# A nanobody at the surface of a PDZ domain

The target was a PDZ domain-containing protein from Rhabditida, of which this sequence may be a single domain: MVKIPSGAVPPRLCVIEKLNGETEYGYNLHAEKGRGQFVGIVDANSPAERGGLITGDRIFAVNGHSIIGENHKKVVERIKANPNRCEMLVISEEGAKLYQEHNIPITLDLPNVERVSQKVSSG

The site comprised a strand from Tyr27 to Ala31, a helix running from His72 to Lys80, and neighbouring residues including Glu24, Ile41 and Asp43. All structures and binding outcomes were computed, and none was measured.

The starting binder was a 125-residue nanobody: QVQLQESGGGLVQPGGSLRLSCAASGLTLRIQMMGWFRQAPGKEREFVAMIYSSSDETDYADSVKGRFTISRDNGKNTVYLQMDSLKPEDTAVYYCAAGNRVGGLGGVPSDYKSWGQGTQVTVSS

Predicted starting complex, target first:
Amino acid sequence: MVKIPSGAVPPRLCVIEKLNGETEYGYNLHAEKGRGQFVGIVDANSPAERGGLITGDRIFAVNGHSIIGENHKKVVERIKANPNRCEMLVISEEGAKLYQEHNIPITLDLPNVERVSQKVSSG
Amino acid sequence: QVQLQESGGGLVQPGGSLRLSCAASGLTLRIQMMGWFRQAPGKEREFVAMIYSSSDETDYADSVKGRFTISRDNGKNTVYLQMDSLKPEDTAVYYCAAGNRVGGLGGVPSDYKSWGQGTQVTVSS
């Protein structure tokens, strides 16, 4: 049983989903050697923003698969696997520190994962 | 907006080499990937090579593998296409392109939102 430290920021499971007429999720992706893969710029009023992605979030899983150890192209392939929907397990880099200090892997199995509700736009 | 400027094209003999450069300016933090495409007269624009902006991962068209190398300047928004063992069929206008969102794998023109004006490469004896 994994013990979550007091004060730990919960990882977020963000579901980003294109609405009718949208052709992009509205964010880019960065790979940083030795540090992982991160959400870059998030466009206002995009599927990425509605799904709760925040610039600088570190990514730990895509569509149910851990991406730890995967190269950047493979992660992009996972994001594209469903052309209209993607699930991403993320946390801010600051939020990840406490888990790292306690040697707790950030995975979908953690008891405190928050499932982010999509923000519905008027359009 | 991202602006792209190609340079380095010219006339070269079969078996020769050229190095193309593409400098990006403007909102370059939005760039996900950069690539090279080419268009010969009467043909559609075709994929040549691409590189991801934050990793050194690359991809190439089969027709250029082993002869062309895409690279980028460390920490800069400039990409290069080293073209070796050039053949007459490599003659084309070469275009630099930038894709600014995760939404494509970079192998088709529709994956890219920004384009340069092109630089001519002619391989002729």
């Amino acid at each position: 049983m994994v013990k979550i430290p007091s004060g730990a920021v919960p990882p977020r499971l963000c579901v980003i989903e294109k609405l009718n007429g949208e052709t992009e999720y509205g964010y880019n992706l960065h790979a940083e050697k030795g540090r992982g893969q991160f959400v870059g710029i998030v466009d206002a009023n995009s599927p990425a923003e509605r799904g709760g992605l925040i610039t600088g979030d570190r990514i730990f899983a895509v569509n149910g698969h851990s991406i730890i150890g995967e190269n950047h192209k493979k992660v992009v392939e996972r994001i594209k696997a469903n052309p209209n929907r993607c699930e991403m397990l993320v946390i801010s880099e600051e939020g990840a520190k406490l888990y790292q200090e306690h040697n707790i892997p950030i995975t979908l199995d953690l008891p405190n994962v928050e499932r982010v509700s999509q923000k519905v736009s008027s359009g | 907006q991202v602006q792209l400027q190609e340079s380095g094209g010219g006339l070269v003999q079969p078996g020769g080499s050229l190095r193309l450069s593409c400098a990006a300016s403007g909102l370059t933090l939005r760039i996900q990937m950069m690539g090279w495409f080419r268009q010969a007269p009467g043909k559609e624009r075709e994929f040549v090579a691409m590189i991801y902006s934050s990793s050194d991962e690359t991809d190439y068209a089969d027709s250029v593998k082993g002869r062309f190398t895409i690279s980028r300047d460390n920490g800069k928004n400039t990409v290069y296409l080293q073209m070796d063992s050039l053949k007459p069929e490599d003659t084309a206008v070469y275009y630099c392109a930038a894709g600014n969102r995760v939404g494509g794998l970079g192998g088709v023109p529709s994956d890219y939102k920004s384009w340069g004006q092109g630089t001519q490469v002619t391989v002729s004896s």

Numbering was sequential along each chain, with no antibody scheme. Each round mutated the working design, meaning the best binder so far.

## CDR3 and the target helix

In round 1, the model indicated that taking on Leu105Glu would weaken binding. This CDR3 leucine had rested against target Val76, Glu77 and Lys80, whereas glutamate only grazed Lys80. Placing a negative charge near target Glu77 may have been unfavorable. Leucine stayed.

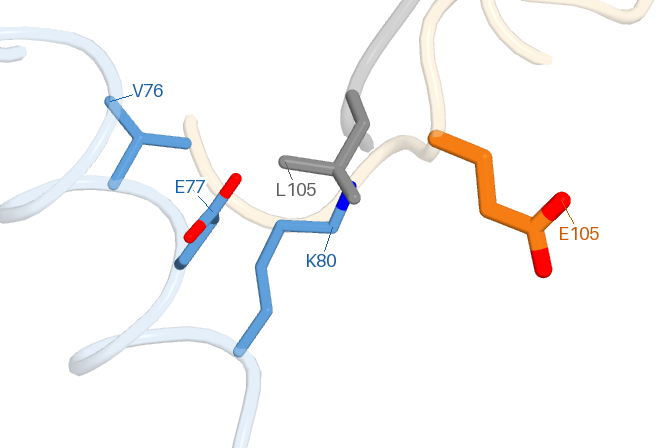
Leu105Glu beside target Val76, Glu77 and Lys80, with the old side chain gray, the new one orange and target residues blue. Only one of the repeated predictions is pictured each time, with dashes for its possible hydrogen bonds; the text counts only contacts that most of the models share.

With Glu57Leu + Asn100Ala + Gly103Asn + Leu105Pro in round 2, predicted association deteriorated sharply, and the variant was dropped. No reliable pose emerged. Glu57 in CDR2 had hydrogen-bonded to the backbone of target His72 and Lys73, which a leucine side chain cannot do. CDR3 also gave up a flexible glycine and gained a rigid proline, so several causes were plausible.

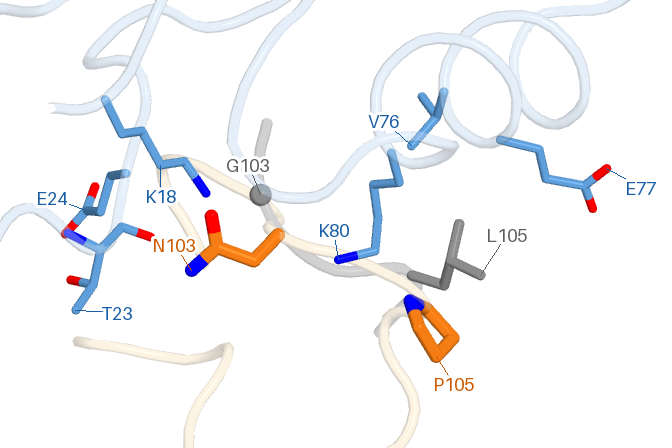
Leu105Pro and Gly103Asn laid onto the working design's pose, near target Val76, Glu77 and Lys80.

The Asp59Asn + Arg101Asn + Val102Thr + Gly104Ile variant of round 3 was predicted to associate far less readily than the working design, which stood. Its placement was uncertain. The mutations removed the charges that had paired binder Asp59 with target Lys73 and binder Arg101 with target Asp43. They also put a hydroxyl where Val102 had nestled among target Tyr27, Val76 and Ile79.

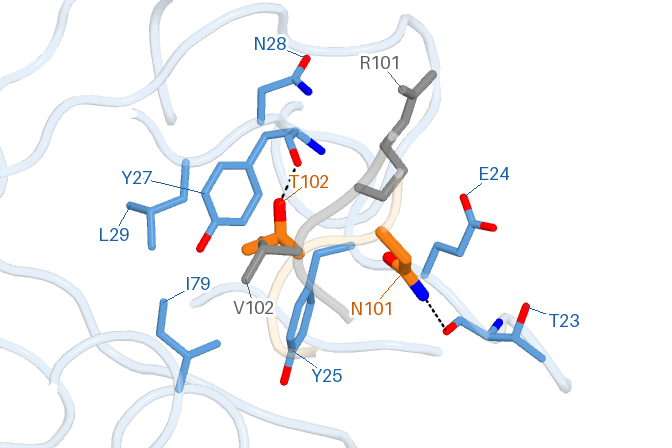
Val102Thr and Arg101Asn near target Glu24, Tyr27 and Ile79.

With Gly104Leu applied in round 4, computed binding was maintained. Glycine had skimmed target Val76 and Lys80, and leucine merely brushed Val76, so the added bulk apparently found little to grip. Hydrogen bonds from binder Gln32 to target His72 and binder Val102 to target Tyr27 disappeared without evident cost. The mutation was not kept.

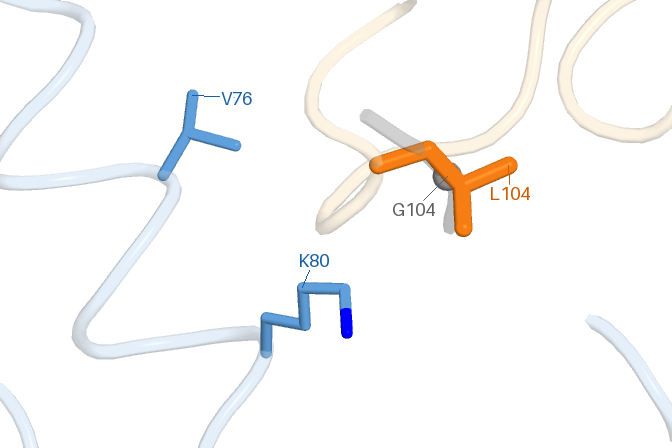
Gly104Leu beside target Val76 and Lys80.

Adopting Leu29Ile + Leu105Tyr in round 5 brought a large predicted loss of binding, with no dependable pose. Binder Leu29 in CDR1 had bonded to target Asn28 through its backbone. Isoleucine's branching might have disturbed that geometry, or tyrosine might have been too bulky against the helix. Neither was retained.

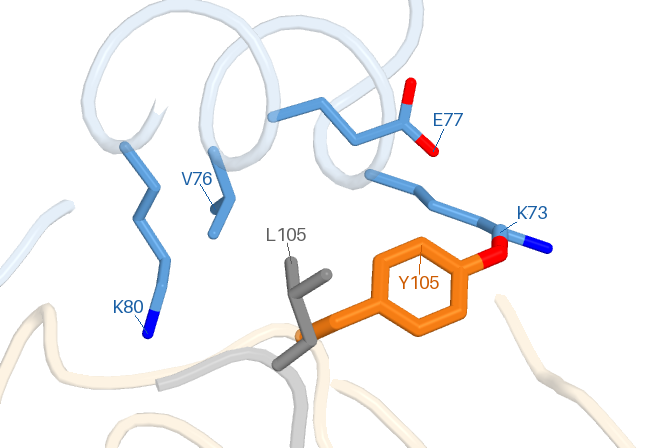
Leu105Tyr near target Lys73, Val76, Glu77 and Lys80.

With Gly107Gln + Pro109Ala in round 6, modelled association seemed to hold. Neither CDR3 position had made steady contact, and afterwards only the glutamine lightly touched target Lys73. This stretch appeared tolerant of change, but the working design was left as it was.

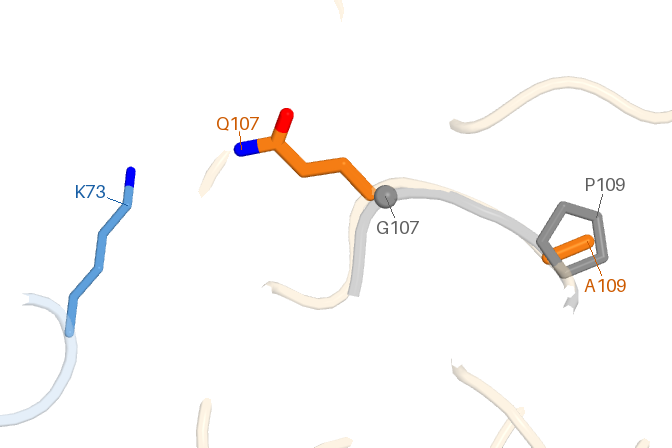
Gly107Gln and Pro109Ala, with target Lys73.

## The CDR loops along the target strand

Round 7's Leu29Ile + Gln32Arg + Arg101Tyr + Val102Glu variant was predicted to associate much less readily and was discarded. It could not be placed with confidence. Gln32 in CDR1 had linked strand and helix, hydrogen-bonding to the target's Leu29 backbone and His72. Arginine may have been too long for that role, while glutamate at 102 brought charge to a largely nonpolar patch.

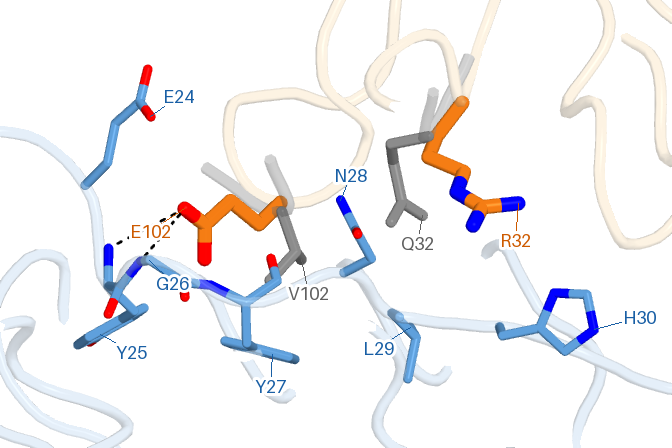
Val102Glu and Gln32Arg near target Tyr27, Asn28 and Leu29.

With Gln32His + Ser55Asp applied in round 8, predicted binding was reduced. Gln32's hydrogen bonds and the contact of CDR2 Ser55 with target His72 vanished, and neither replacement engaged steadily. The pose shifted, with binder Ile31 taking over contacts to target Asn28 and Ile41 from its CDR1 neighbours. The original pair, which was kept, seemed to help hold the loops in register.

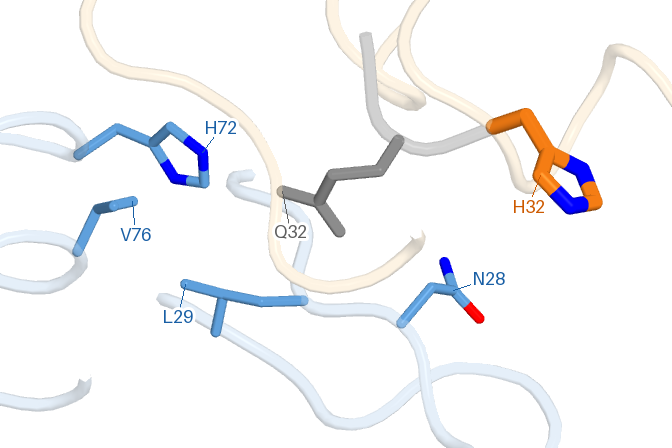
Gln32His beside target Asn28, Leu29, His72 and Val76.

Taking on Ser54Gly in round 9 resulted in weaker computed binding. This CDR2 serine had lain against target His30 and Ala31 and hydrogen-bonded to the Ala31 backbone. Glycine made only glancing contacts. Binder Ser55 moved from target His72 to Ala31, and binder Tyr52 lost touch with target Val76. Serine stayed, its hydroxyl probably serving to position the loop.

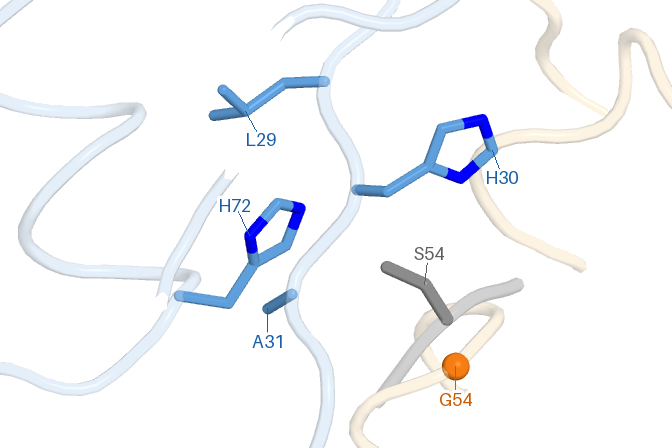
Ser54Gly beside target Leu29, His30, Ala31 and His72.

With Met33Ala + Arg101Ser in round 10, predicted association improved, and this became the working design. Arg101 in CDR3 had touched target Glu24 and formed a salt bridge with Asp43, whereas serine hydrogen-bonded to the target's Tyr27 backbone. Binder Glu57 gained a bond to target Asn71, while binder Leu105 drew away from target Val76 and Glu77. A short polar side chain may have suited the strand better, although CDR1 position 33, out of steady contact throughout, could have contributed indirectly.

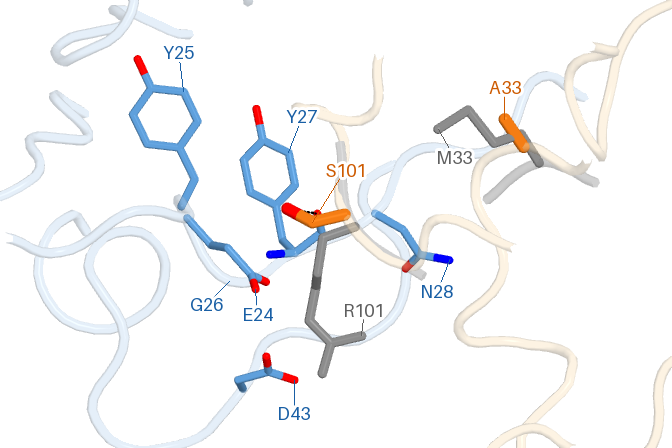
Arg101Ser and Met33Ala, with target Glu24, Tyr27 and Asp43.

## CDR2 and the patch between strand and helix

In round 11, the Tyr52Phe + Ser54Asn + Ser55Asp + Val102Leu variant was expected to associate far less readily, and it was set aside. No credible pose was found. Binder Tyr52, which had lain across target His72, Lys73 and Val76, lost its hydroxyl. Both CDR2 serines and Val102 grew, possibly crowding closely fitted surfaces.

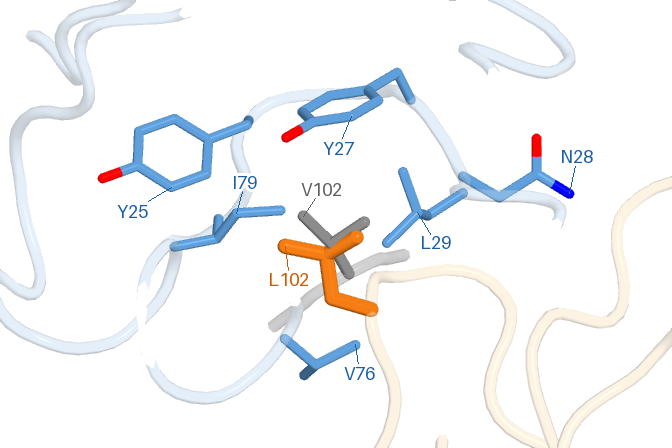
Val102Leu among target Tyr27, Leu29, Val76 and Ile79.

With Ser54Ile + Glu57Leu + Val102Trp + Leu105Gln applied in round 12, computed binding was greatly reduced, and the pose was again unresolved. The CDR2 mutations removed side chains that had hydrogen-bonded to the target backbone. Tryptophan was also much larger than the valine that had fitted against target Tyr27, Leu29 and Ile79. None was carried forward.

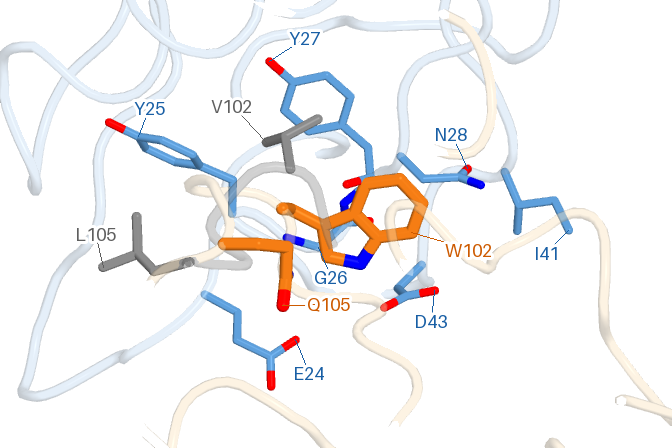
Val102Trp and Leu105Gln laid onto the working design's pose, with target Tyr27, Asn28 and Ile41.

Accepting Val102Leu + Leu105Arg in round 13 meant a large predicted loss of binding, so both were rejected. Leucine at 102 still touched target Tyr27 and Ile79 but lacked valine's backbone hydrogen bond to Tyr27 and its contacts with Asn28 and Leu29. Arg105 leaned on target Lys80, which its predecessor had only grazed, and binder Asp111 formed a salt bridge there. Poorer seating on the strand, or like charges beside Lys80, may have outweighed those gains.

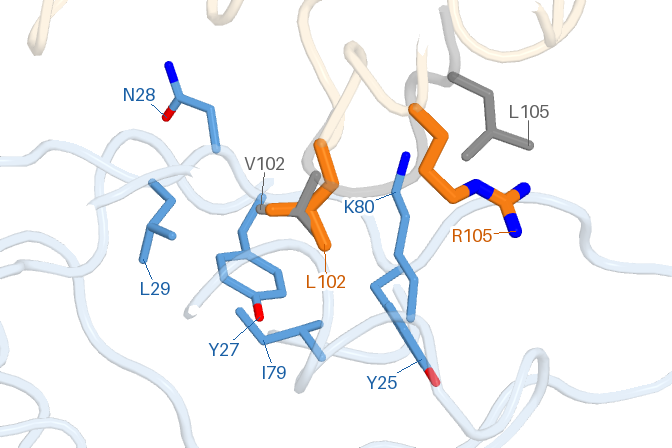
Val102Leu and Leu105Arg near target Tyr27, Leu29, Ile79 and Lys80.

## The margins of the interface

With Met34Val + Gly99Ile + Asn100Arg + Gly107Leu in round 14, modelled association improved, and all were carried forward. Arg100, like the asparagine before it, only skimmed target Glu24, Tyr27 and Asn28, and the other positions made no steady contact. Binder Ser101 gained a bond to the target's Gly26 backbone and Leu105 returned to target Val76 and Glu77, while binder Arg30 and Glu57 lost bonds to target Asn28 and Asn71, respectively. Replacing glycines may have steadied CDR3, but no mutation could be credited alone.

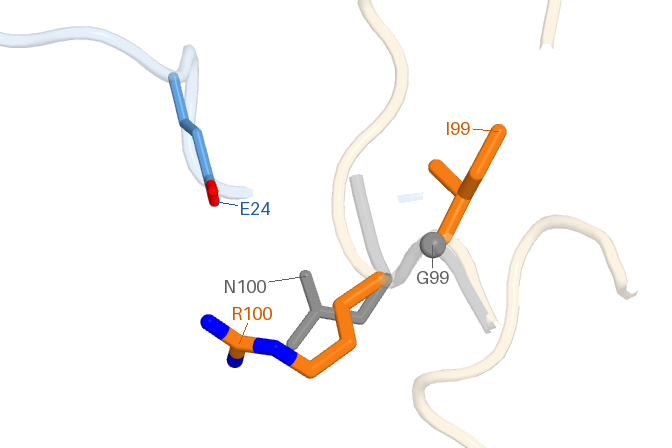
Asn100Arg and Gly99Ile, with target Glu24.

The Arg30Asp + Asp59Asn + Val102Leu + Leu105Ser variant of round 15 was predicted to associate far less readily and was not kept. The salt bridges from CDR1 Arg30 to target Asp43 and CDR2 Asp59 to target Lys73 were gone, and Ser105 scarcely reached the helix. This time Leu102 retained the backbone bond to target Tyr27. Charge reversal near Asp43 was one plausible cause among several.

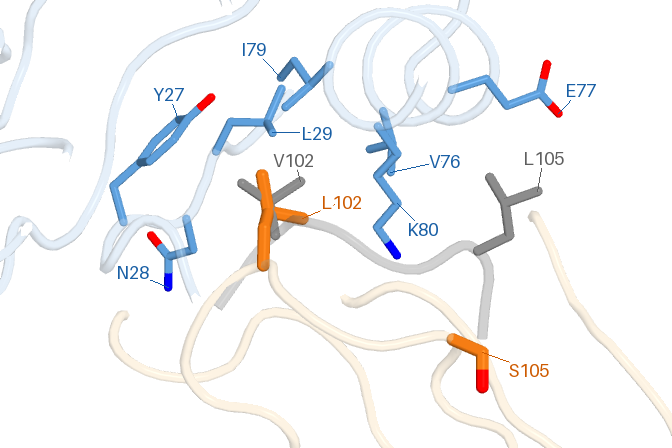
Val102Leu and Leu105Ser near target Tyr27, Val76, Glu77 and Lys80.

With Asp59Ala applied in round 16, predicted binding was essentially unchanged, so aspartate remained. Alanine gave up the salt bridge to target Lys73, while binder Glu57 regained its bond to target Asn71. The bridge seemed dispensable, making its loss an unlikely sole explanation for rounds 3 and 15.

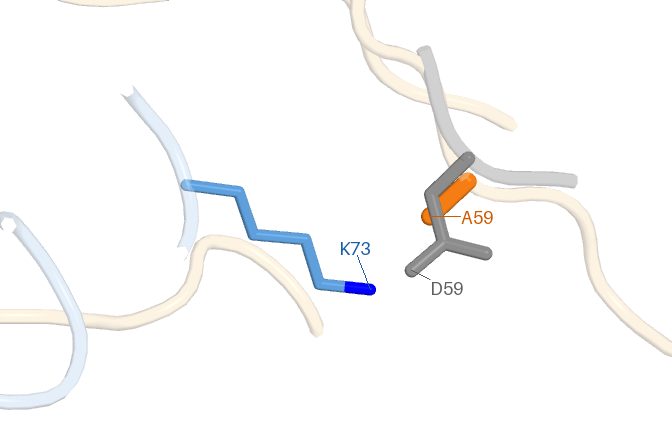
Asp59Ala beside target Lys73.

Taking on Pro109Glu in round 17 improved computed binding, and the mutation was adopted. Neither side chain at this CDR3 position contacted the target steadily. Binder Glu57 recovered its bond to target Asn71, but that had also happened without benefit in round 16. The contacts did not explain the gain.

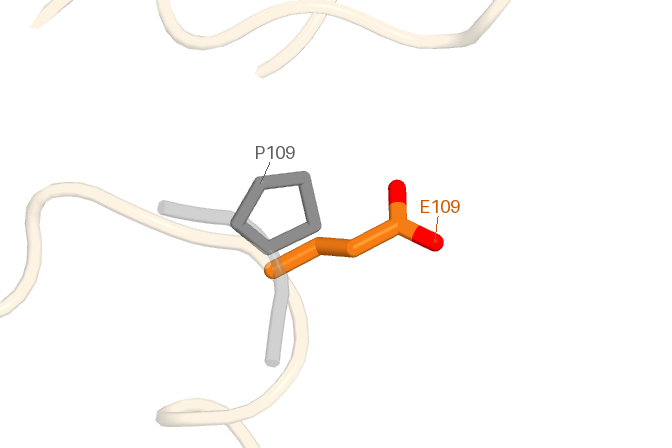
Pro109Glu, with no target residue close enough to be drawn.

## The whole complex

The best design carried Met33Ala + Met34Val + Gly99Ile + Asn100Arg + Arg101Ser + Gly107Leu + Pro109Glu. It had a confidently modelled interface and was predicted to bind far better than the start.

Its sequence was: QVQLQESGGGLVQPGGSLRLSCAASGLTLRIQAVGWFRQAPGKEREFVAMIYSSSDETDYADSVKGRFTISRDNGKNTVYLQMDSLKPEDTAVYYCAAIRSVGGLGLVESDYKSWGQGTQVTVSS

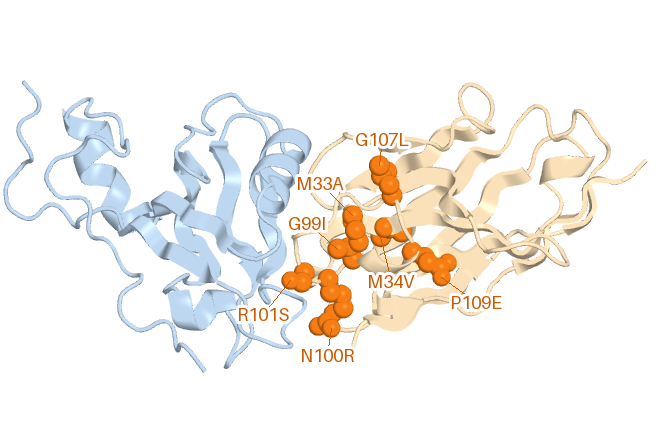
The final complex, with the target pale blue, the binder pale orange and side chains differing from the start as orange spheres.

## What the target wants

The predictions favored short polar side chains that bonded to the target's backbone: binder Ser54 at Ala31, and Ser101 at Gly26 and Tyr27. Between strand and helix they favored a compact hydrophobic Val102. Every variant replacing it fared far worse, although each carried other mutations too.

Along the target helix, the favored binder had aromatic Tyr52, small Ser55, hydrogen-bonding Glu57 and nonpolar Leu105. In CDR1, Gln32 joined the target's Leu29 backbone to His72, and positive Arg30 paired with target Asp43. Of the positions carrying the interface, only 54 and 105 were tested singly with a predicted loss, so the other preferences were less certain.

The models argued against glycine at 54, glutamate at 105 and, more tentatively, bulk or polarity at 102. Salt bridges from binder positions 59 and 101 appeared optional. Most retained mutations made little or no direct contact, suggesting that the predictions favored preserving the central contacts while adjusting the loop residues around them.